Researcher: The target is a DUF3269 domain-containing protein from Staphylococcus: MNEEINHYYLFTSESERVFRVTELGDGEFYVENLAGQHYWNVDSKMMTPNALNKFKSNHNLYLEEELNSQATIFDL

The starting antibody Fv, numbered sequentially along its heavy (HC) and light (LC) chains, is: VH: QITLKESGPTLVKPTQTLTLTCTFSGFSLSDGIVLISWIRQPPGKALEWLALIISEHSSFNNPSLKSRLTVTKDTSKNQVVLTMTNMDPVDTATYYCARSERGPRLPYWGQGTLVTVSS VL: DIQMTQSPSSLSTSVGDRVTITCRASQGISKKLAWYQQKPGKAPKLLIYEASNLQSGVASRFSGSGSGTDFTFTISSLQPEDVATYFCQQSTNGTSTFGQGTKLEIK

Here is the predicted structure of the unmutated complex.
């Protein structure tokens, strides 16, 4: 049985989809710049889990479900 | 049943450009992120990794060959294409395409195609 | 560029014997190593991934171990159908390197 390659996206706080993350396994993530380097001056590259977490924090990037949780708070 | 197949010329003259196409059965490039590798093997010799293509925009090439190699992924045609410039008799080999899976590993290989480079 | 040195280059043993093949990486690769079996005229077949994980459908007499730079592949009891050439492969940061192969024969 094959094990498919998983992927997900990273968003700005304005819900703009700017990066795709491809999970290669064994601690390797390929982070691809979807927005173009003139908008985001970040080359597409391989990252470790720690580097990816730091990348998200340093650039204020979110998973889609993280943005959805913020919207739910305002709907109360 | 996932299968891959290499196609292209079997005889190439020195200095010409080789173009090989990898086609697929049992899956589509549009079904998700599909990683394809190219590998070659000169007769009776070791396997040599050539490239990994991750997306239409991103690939990794063997550094010893990088200026000679181009790999493209055409999702609309369901194909991956290897182009290698300035062929030489030392490039005579069986060429394989293979699908990568997590961990990283190559569980699916094409049957291979022998490319002979001679005058 | 990471070099993979595989030994021995050839090996001749008897059915039922324990077979050991090694690969050494020129720098640390953690457990990012796979082992392949190749019979004449055929594409390689994946046996072991991530140094020690048995690929689905592969016989349990095959095993792998190691981390860092030194890796070992073992056949616990050689069978006639195991006559082949065996290759290791490292894969790090999107690139890959194969060992030169070990040709295994039966006496």
């Amino acid at each position: 049985m094959n094990e498919e390659i998983n992927h997900y996206y990273l968003f700005t706080s304005e819900s703009e989809r700017v990066f795709r993350v491809t999970e290669l396994g064994d601690g390797e993530f390929y982070v691809e710049n979807l927005a173009g380097q003139h908008y985001w001056n970040v080359d597409s590259k391989m990252m470790t889990p720690n580097a990816l977490n730091k990348f998200k924090s340093n650039h204020n990037l979110y998973l889609e479900e993280e943005l959805n949780s913020q919207a739910t708070i305002f709907d109360l | 049943q996932i299968t891959l197949k290499e196609s292209g010329p079997t005889l190439v003259k020195p200095t010409q450009t080789l173009t090989l196409t990898c086609t697929f059965s049992g899956f589509s490039l549009s079904d998700g992120i599909v990683l394809i590798s190219w590998i070659r093997q000169p007769p009776g010799k070791a396997l040599e990794w050539l490239a990994l293509i991750i997306s239409e925009h991103s690939s990794f090439n063997n550094p010893s060959l990088k200026s000679r190699l181009t790999v493209t992924k055409d999702t609309s045609k369901n194909q991956v294409v290897l182009t290698m410039t300035n062929m030489d008799p030392v490039d005579t080999a069986t060429y394989y395409c293979a699908r990568s899976e997590r961990g990283p590993r190559l569980p699916y290989w094409g049957q291979g195609t022998l490319v002979t480079v001679s005058s | 560029d990471i070099q993979m040195t595989q030994s021995p280059s050839s090996l001749s043993t008897s059915v039922g014997d324990r077979v050991t093949i090694t690969c050494r990486a020129s720098q640390g690769i953690s457990k990012k190593l796979a082992w392949y079996q190749q019979k004449p005229g055929k594409a390689p077949k994946l046996l072991i991934y991530e140094a020690s994980n048995l690929q689905s459908g592969v016989a349990s007499r095959f095993s792998g171990s190691g981390s860092g730079t030194d890796f070992t592949f073992t056949i616990s009891s050689l069978q006639p159908e195991d006559v082949a050439t065996y290759f290791c492969q490292q894969s790090t940061n999107g690139t890959s390197t194969f060992g030169q192969g070990t040709k295994l024969e039966i006496k």

Modeller: The structures are computed, so every binding effect is a prediction rather than a measurement.

Researcher: What do HC I33T, L35P and R102S do? All three original residues contact target Ile5. HC Ile33 also meets target His7 and Arg20, and HC Arg102 meets target Glu4.

Modeller: Predicted binding is far weaker, with no reliable pose. Losing hydrophobic contact and putting proline in CDR-H1 may both contribute.

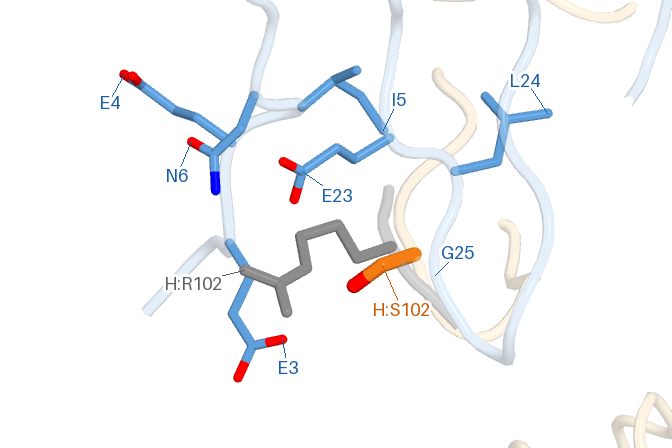
HC R102S is overlaid near target Glu4 and Ile5, with the old side chain gray, the new orange and target residues blue. Only one of the repeated predictions is pictured each time, with dashes for its possible hydrogen bonds; the discussion ignores those that don't recur across predictions.

Researcher: And HC R105G with LC S56D and G94R? HC Arg105 forms a salt bridge with target Glu3, LC Gly94 grazes target Met46, and LC Ser56 has no steady contact.

Modeller: This ranks far worse than the start, our reference. Its placement is uncertain, but glycine cannot pair with the acid, a plausible cost.

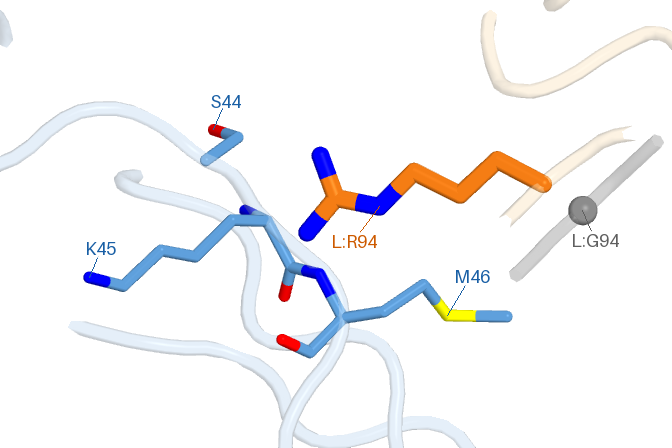
LC G94R is overlaid near target Lys45 and Met46.

Researcher: What about HC L35Y, S55N and S100K? HC Leu35 rests against target Ile5, HC Ser100 brushes it, and HC Ser55 hydrogen-bonds to target Glu32.

Modeller: They are expected to hurt greatly, and no dependable pose emerges. Bulk and charge may fit poorly around that isoleucine.

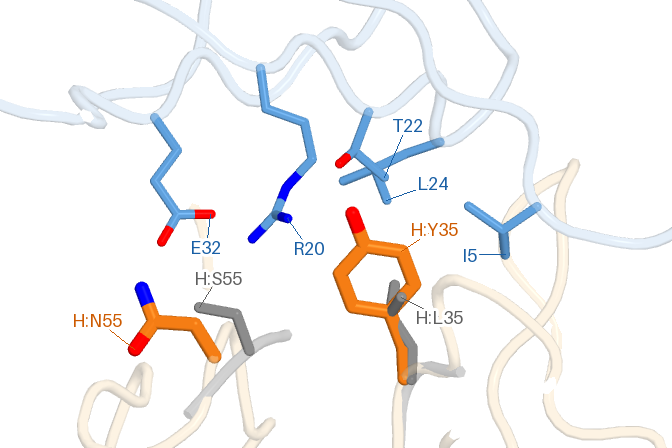
HC L35Y and S55N are overlaid near target Ile5 and Glu32.

Researcher: Suppose HC L35Y comes with R99T and E101Y? In CDR-H3, Arg99 skims target Glu4 and HC Glu101 contacts target Glu3.

Modeller: That ranks far worse, leaving the contacts unclear. Two tyrosines might crowd the target's N-terminal loop.

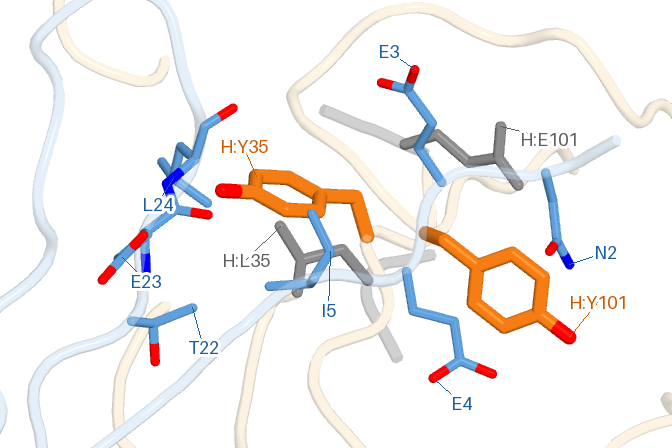
HC L35Y and E101Y are overlaid near target Glu3 and Ile5.

Researcher: And HC L35Y with H57R and Y108S? HC His57 lightly touches target Glu32, while HC Tyr108 has no steady partner.

Modeller: Predicted binding is much weaker, without a settled pose. HC L35Y is the shared suspect in three variants, though it never appears alone.

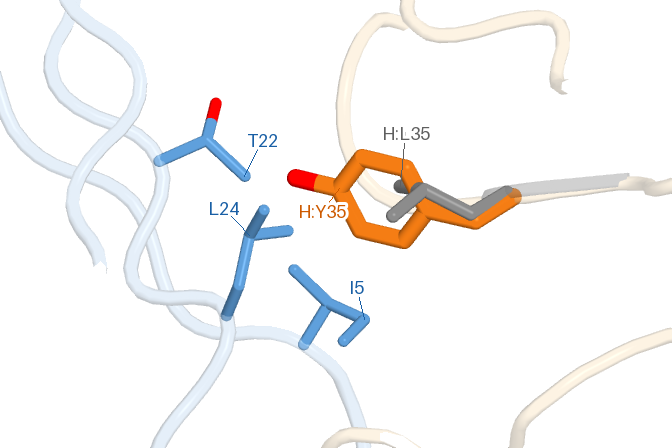
HC L35Y is overlaid near target Ile5, Thr22 and Leu24.

Researcher: How about HC I33L, S100F and E101A, where the old residues touch target Ile5, His7, Arg20 and Glu3?

Modeller: Predicted binding is far stronger, and this becomes the reference. HC Leu33 meets target His7 and Thr22, HC Phe100 spans target Ile5 and Leu24, and HC Ala101 stays against target Glu3, which gains a hydrogen bond from HC Tyr108. Covering hydrophobic surface and removing an acid beside another acid may both help.

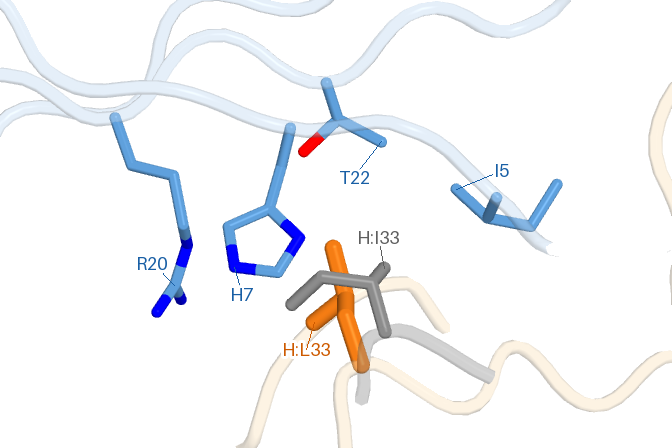
HC I33L is shown with target His7, Arg20 and Thr22.

Researcher: What of HC S55H with LC S30R and Y49I? The serines hydrogen-bond to target Glu32 and Asp26 respectively, and the framework tyrosine contacts target Met1.

Modeller: The variant ranks worse. HC His55 bonds to target Arg20 and Thr22 instead, both LC contacts disappear, and HC Ser58 loses target Tyr30. Those losses probably outweigh the gains.

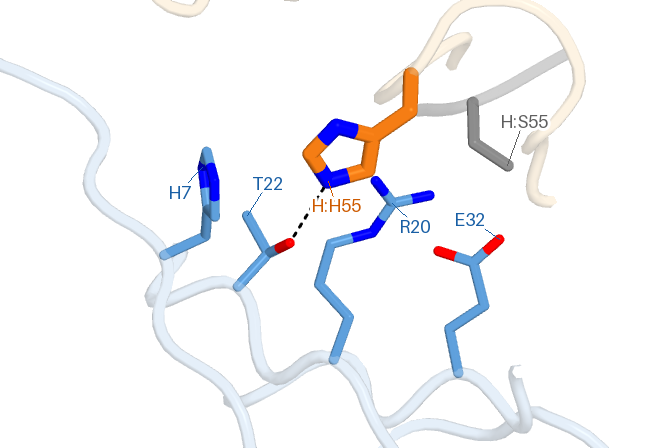
HC S55H is shown with target Arg20, Thr22 and Glu32.

Researcher: And HC F100Y and Y108F with LC S91G? The rings contact target Ile5, Leu24 and Glu3, while the serine grazes target Glu28.

Modeller: Predicted binding is about unchanged, so the reference stays. HC Tyr100 adds a hydrogen bond to the target's Leu24 backbone, while HC Phe108 loses the one to target Glu3, perhaps an even trade.

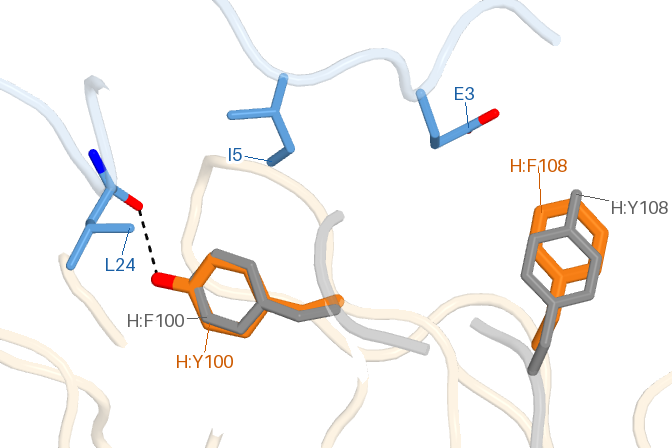
HC F100Y and Y108F are shown with target Glu3, Ile5 and Leu24.

Researcher: What about HC L35F, F60E and F100V? HC Leu35 and Phe100 share target Ile5, and HC Phe60 lies against target Tyr30 and Met46.

Modeller: They are predicted to diminish binding. HC Phe35 moves to target Thr22 and Leu24, while HC Glu60 and Val100 make only glancing contacts. Poorer hydrophobic coverage is a likely cause.

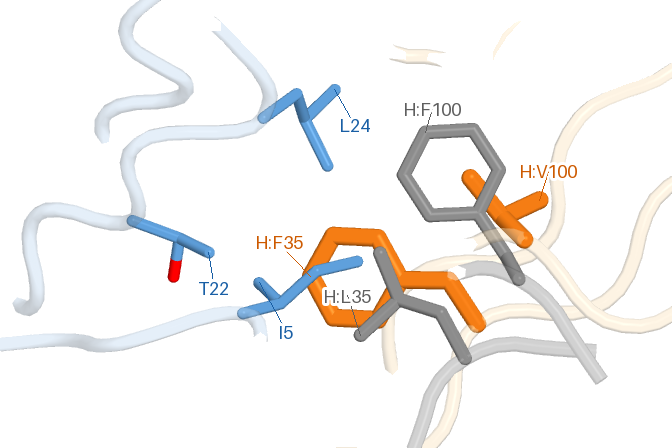
HC L35F and F100V are shown with target Ile5, Thr22 and Leu24.

Researcher: And HC F60H and P107M with LC T92S? Besides that ring on target Tyr30 and Met46, these replace residues brushing target Glu3 and Glu28.

Modeller: This ranks far worse, with no trustworthy pose. Polar histidine may suit that hydrophobic patch poorly, as glutamate may, but neither replacement is isolated.

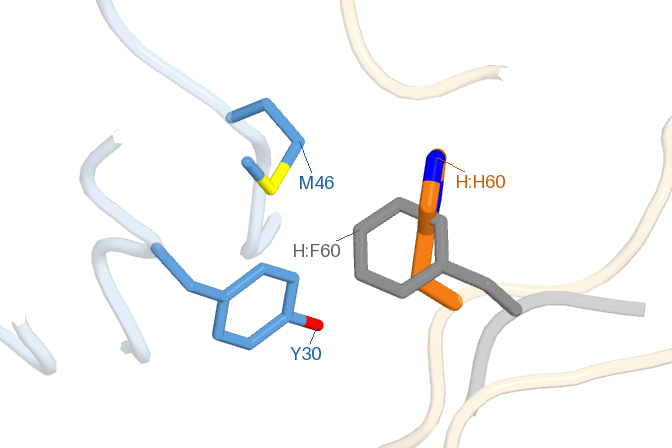
HC F60H is shown with target Tyr30 and Met46.

Researcher: How do HC S55D, S58D and R105L fare? The serines hydrogen-bond to target Glu32 and Tyr30, and the arginine to the target's Asn2 backbone.

Modeller: Much weaker binding is predicted, and the pose is unresolved. Adding two acids and removing a positive charge probably suits this acidic surface badly.

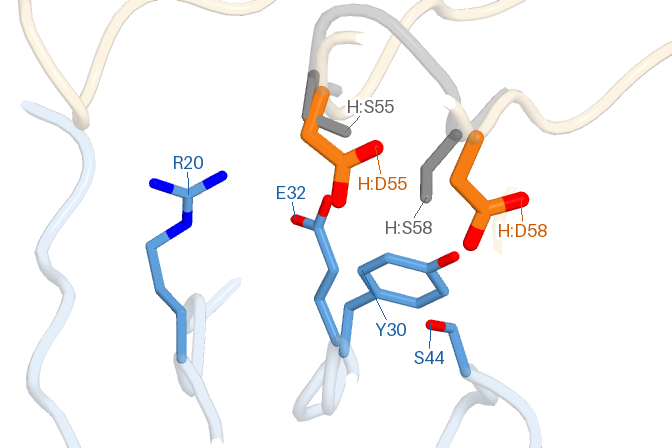
HC S55D and S58D are overlaid near target Tyr30 and Glu32.

Researcher: What about HC V34I, F100V and P107A? The valine has no steady contact, the phenylalanine covers target Ile5 and Leu24, and the proline skims target Glu3.

Modeller: This ranks better and becomes the reference. HC Leu33 gains target Arg20, but HC Val100 only brushes target Ile5, and the other two new residues lack steady partners. The contacts do not explain the gain.

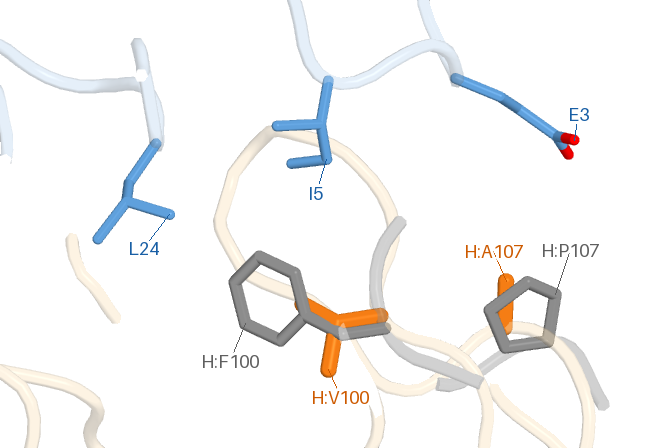
HC F100V and P107A are shown with target Glu3, Ile5 and Leu24.

Researcher: And HC S55K and R102K with LC Y49Q? HC Ser55 bonds to target Glu32, HC Arg102 hydrogen-bonds to target Glu3, Glu4 and Asn6, and LC Tyr49 grazes target Met1.

Modeller: They are expected to hurt badly, with no clear pose. Lysine may fail to reproduce arginine's hydrogen bonds, or be too long for the serine's site.

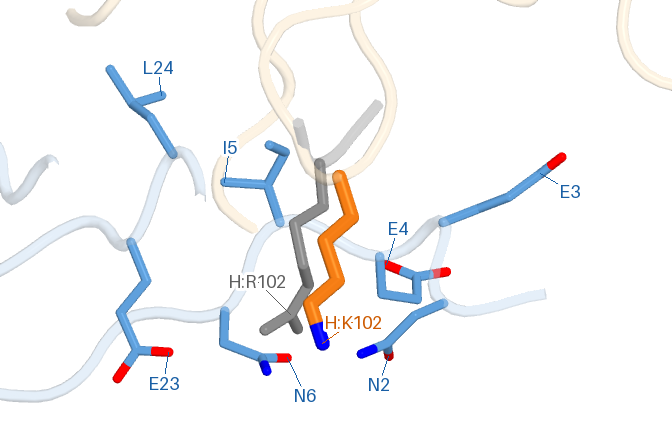
HC R102K is overlaid near target Glu3, Glu4 and Asn6.

Researcher: What of HC V100F, A101L and A107P? The valine brushes target Ile5, HC Ala101 contacts target Glu3, and HC Ala107 has no steady partner.

Modeller: These are predicted to boost binding, giving a new reference. HC Phe100 rests on target Ile5, and HC Leu101 on target Glu3. HC Ile54 and Phe60 gain target Leu24, and HC Arg99 forms a salt bridge with target Glu4. Two replacements restore earlier residues, which points to the leucine, though it may depend on HC Ile34.

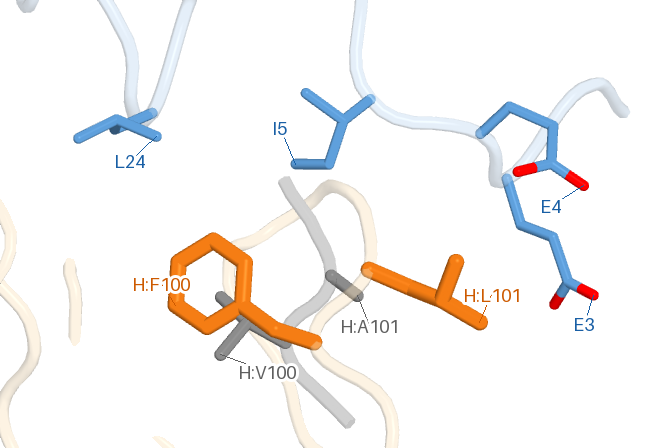
HC A101L and V100F are shown with target Glu3 and Ile5.

Researcher: And HC S58M and L101K with LC K32Y? The serine bonds to target Tyr30 and Glu32, the leucine contacts target Glu3, and LC Lys32 pairs with target Glu28.

Modeller: Predicted binding is far weaker. HC Lys101 gains salt bridges to target Glu3 and Glu4, but HC Met58 lacks the serine's hydrogen bonds and LC Tyr32 loses the charge pair. The lost polar contacts apparently matter more.

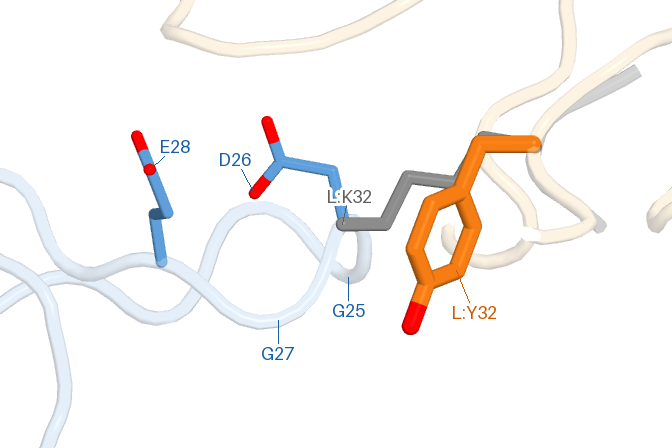
LC K32Y is shown with target Asp26 and Glu28.

Researcher: How about HC S55A and L101Y with LC N93A, at residues touching target Glu32, Glu3 and Glu28 respectively?

Modeller: The variant ranks far worse. HC Tyr101 keeps its contact and LC Ala93 its backbone hydrogen bond, but HC Ala55 cannot bond to target Glu32. That loss and reduced packing around target Leu24 may be responsible.

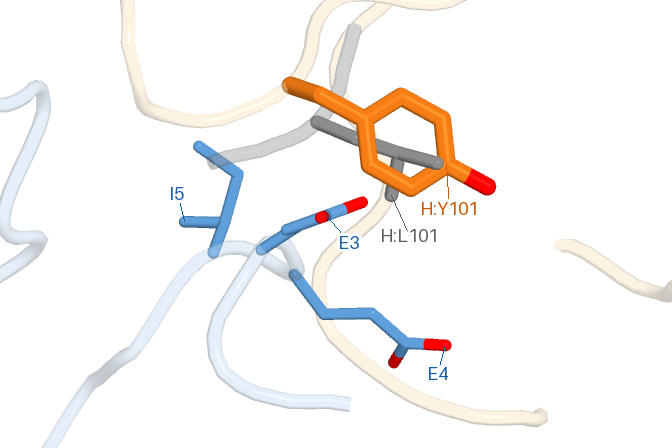
HC L101Y is shown with target Glu3, Glu4 and Ile5.

Researcher: And HC R102D and Y108F with LC N93G? The arginine bonds to the target's Asn2 and Glu3 backbone, the tyrosine grazes target Glu3, and the asparagine contacts target Glu28.

Modeller: They are predicted to diminish binding sharply. LC Gly93 keeps its backbone bond, but HC Asp102 and Phe108 hardly reach the target, and HC Arg99 loses its salt bridge. The acidic loop probably repels aspartate.

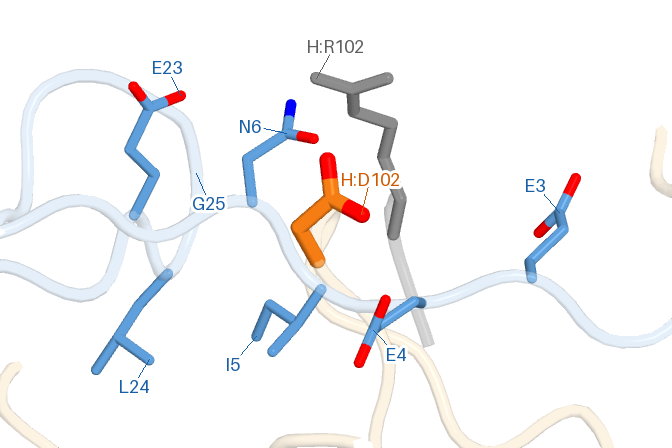
HC R102D is shown with target Glu3, Glu4 and Glu23.

Researcher: What about HC L33Y and R99Y with LC G94L? The leucine contacts target His7, Arg20 and Thr22, the arginine pairs with target Glu4, and the glycine skims target Leu24.

Modeller: This ranks far worse. The tyrosines hydrogen-bond to target Thr22 and the Glu4 backbone, and LC Leu94 meets target Leu24. However, the pose shifts and HC Leu35 and Phe100 leave target Ile5, suggesting that added bulk displaces useful packing.

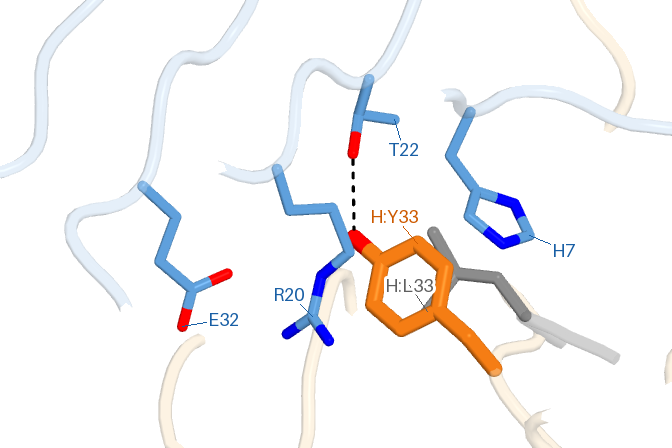
HC L33Y is shown with target His7, Arg20 and Thr22.

Researcher: Which design ranks best overall?

Modeller: The current reference, carrying HC I33L, V34I, S100F and E101L, ranks far better than the start and has a confidently predicted interface: VH: QITLKESGPTLVKPTQTLTLTCTFSGFSLSDGLILISWIRQPPGKALEWLALIISEHSSFNNPSLKSRLTVTKDTSKNQVVLTMTNMDPVDTATYYCARFLRGPRLPYWGQGTLVTVSS VL: DIQMTQSPSSLSTSVGDRVTITCRASQGISKKLAWYQQKPGKAPKLLIYEASNLQSGVASRFSGSGSGTDFTFTISSLQPEDVATYFCQQSTNGTSTFGQGTKLEIK

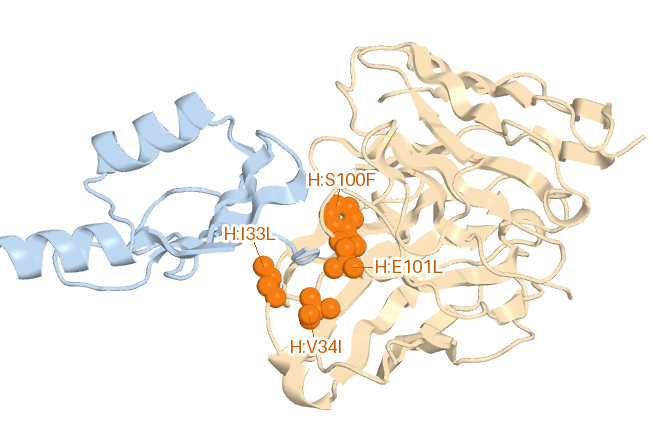
The final complex shows the target pale blue, the binder pale orange and side chains differing from the start as orange spheres.

Researcher: What does this target want from a binder?

Modeller: The predictions favor hydrophobic packing flanked by polar contacts. HC Leu35 and Phe100 cover target Ile5, although valine can serve at HC 100. HC Ile54 and Phe60 cover target Leu24 and Tyr30, HC Leu33 lies across the target's strands, and HC Leu101 rests against target Glu3.

They also favor positive charges at HC Arg99, HC Arg105 and LC Lys32, facing target Glu4, Glu3 and Glu28. Small hydroxyl side chains at HC 55 and 58 suit target Glu32, while HC Arg102 and LC Asn93 supply backbone hydrogen bonds.

Because the replacements come in groups, individual preferences remain inferences. Still, the predictions argue against acids facing the target's acids, polar residues at HC 60, and bulky rings at HC 33 or 35.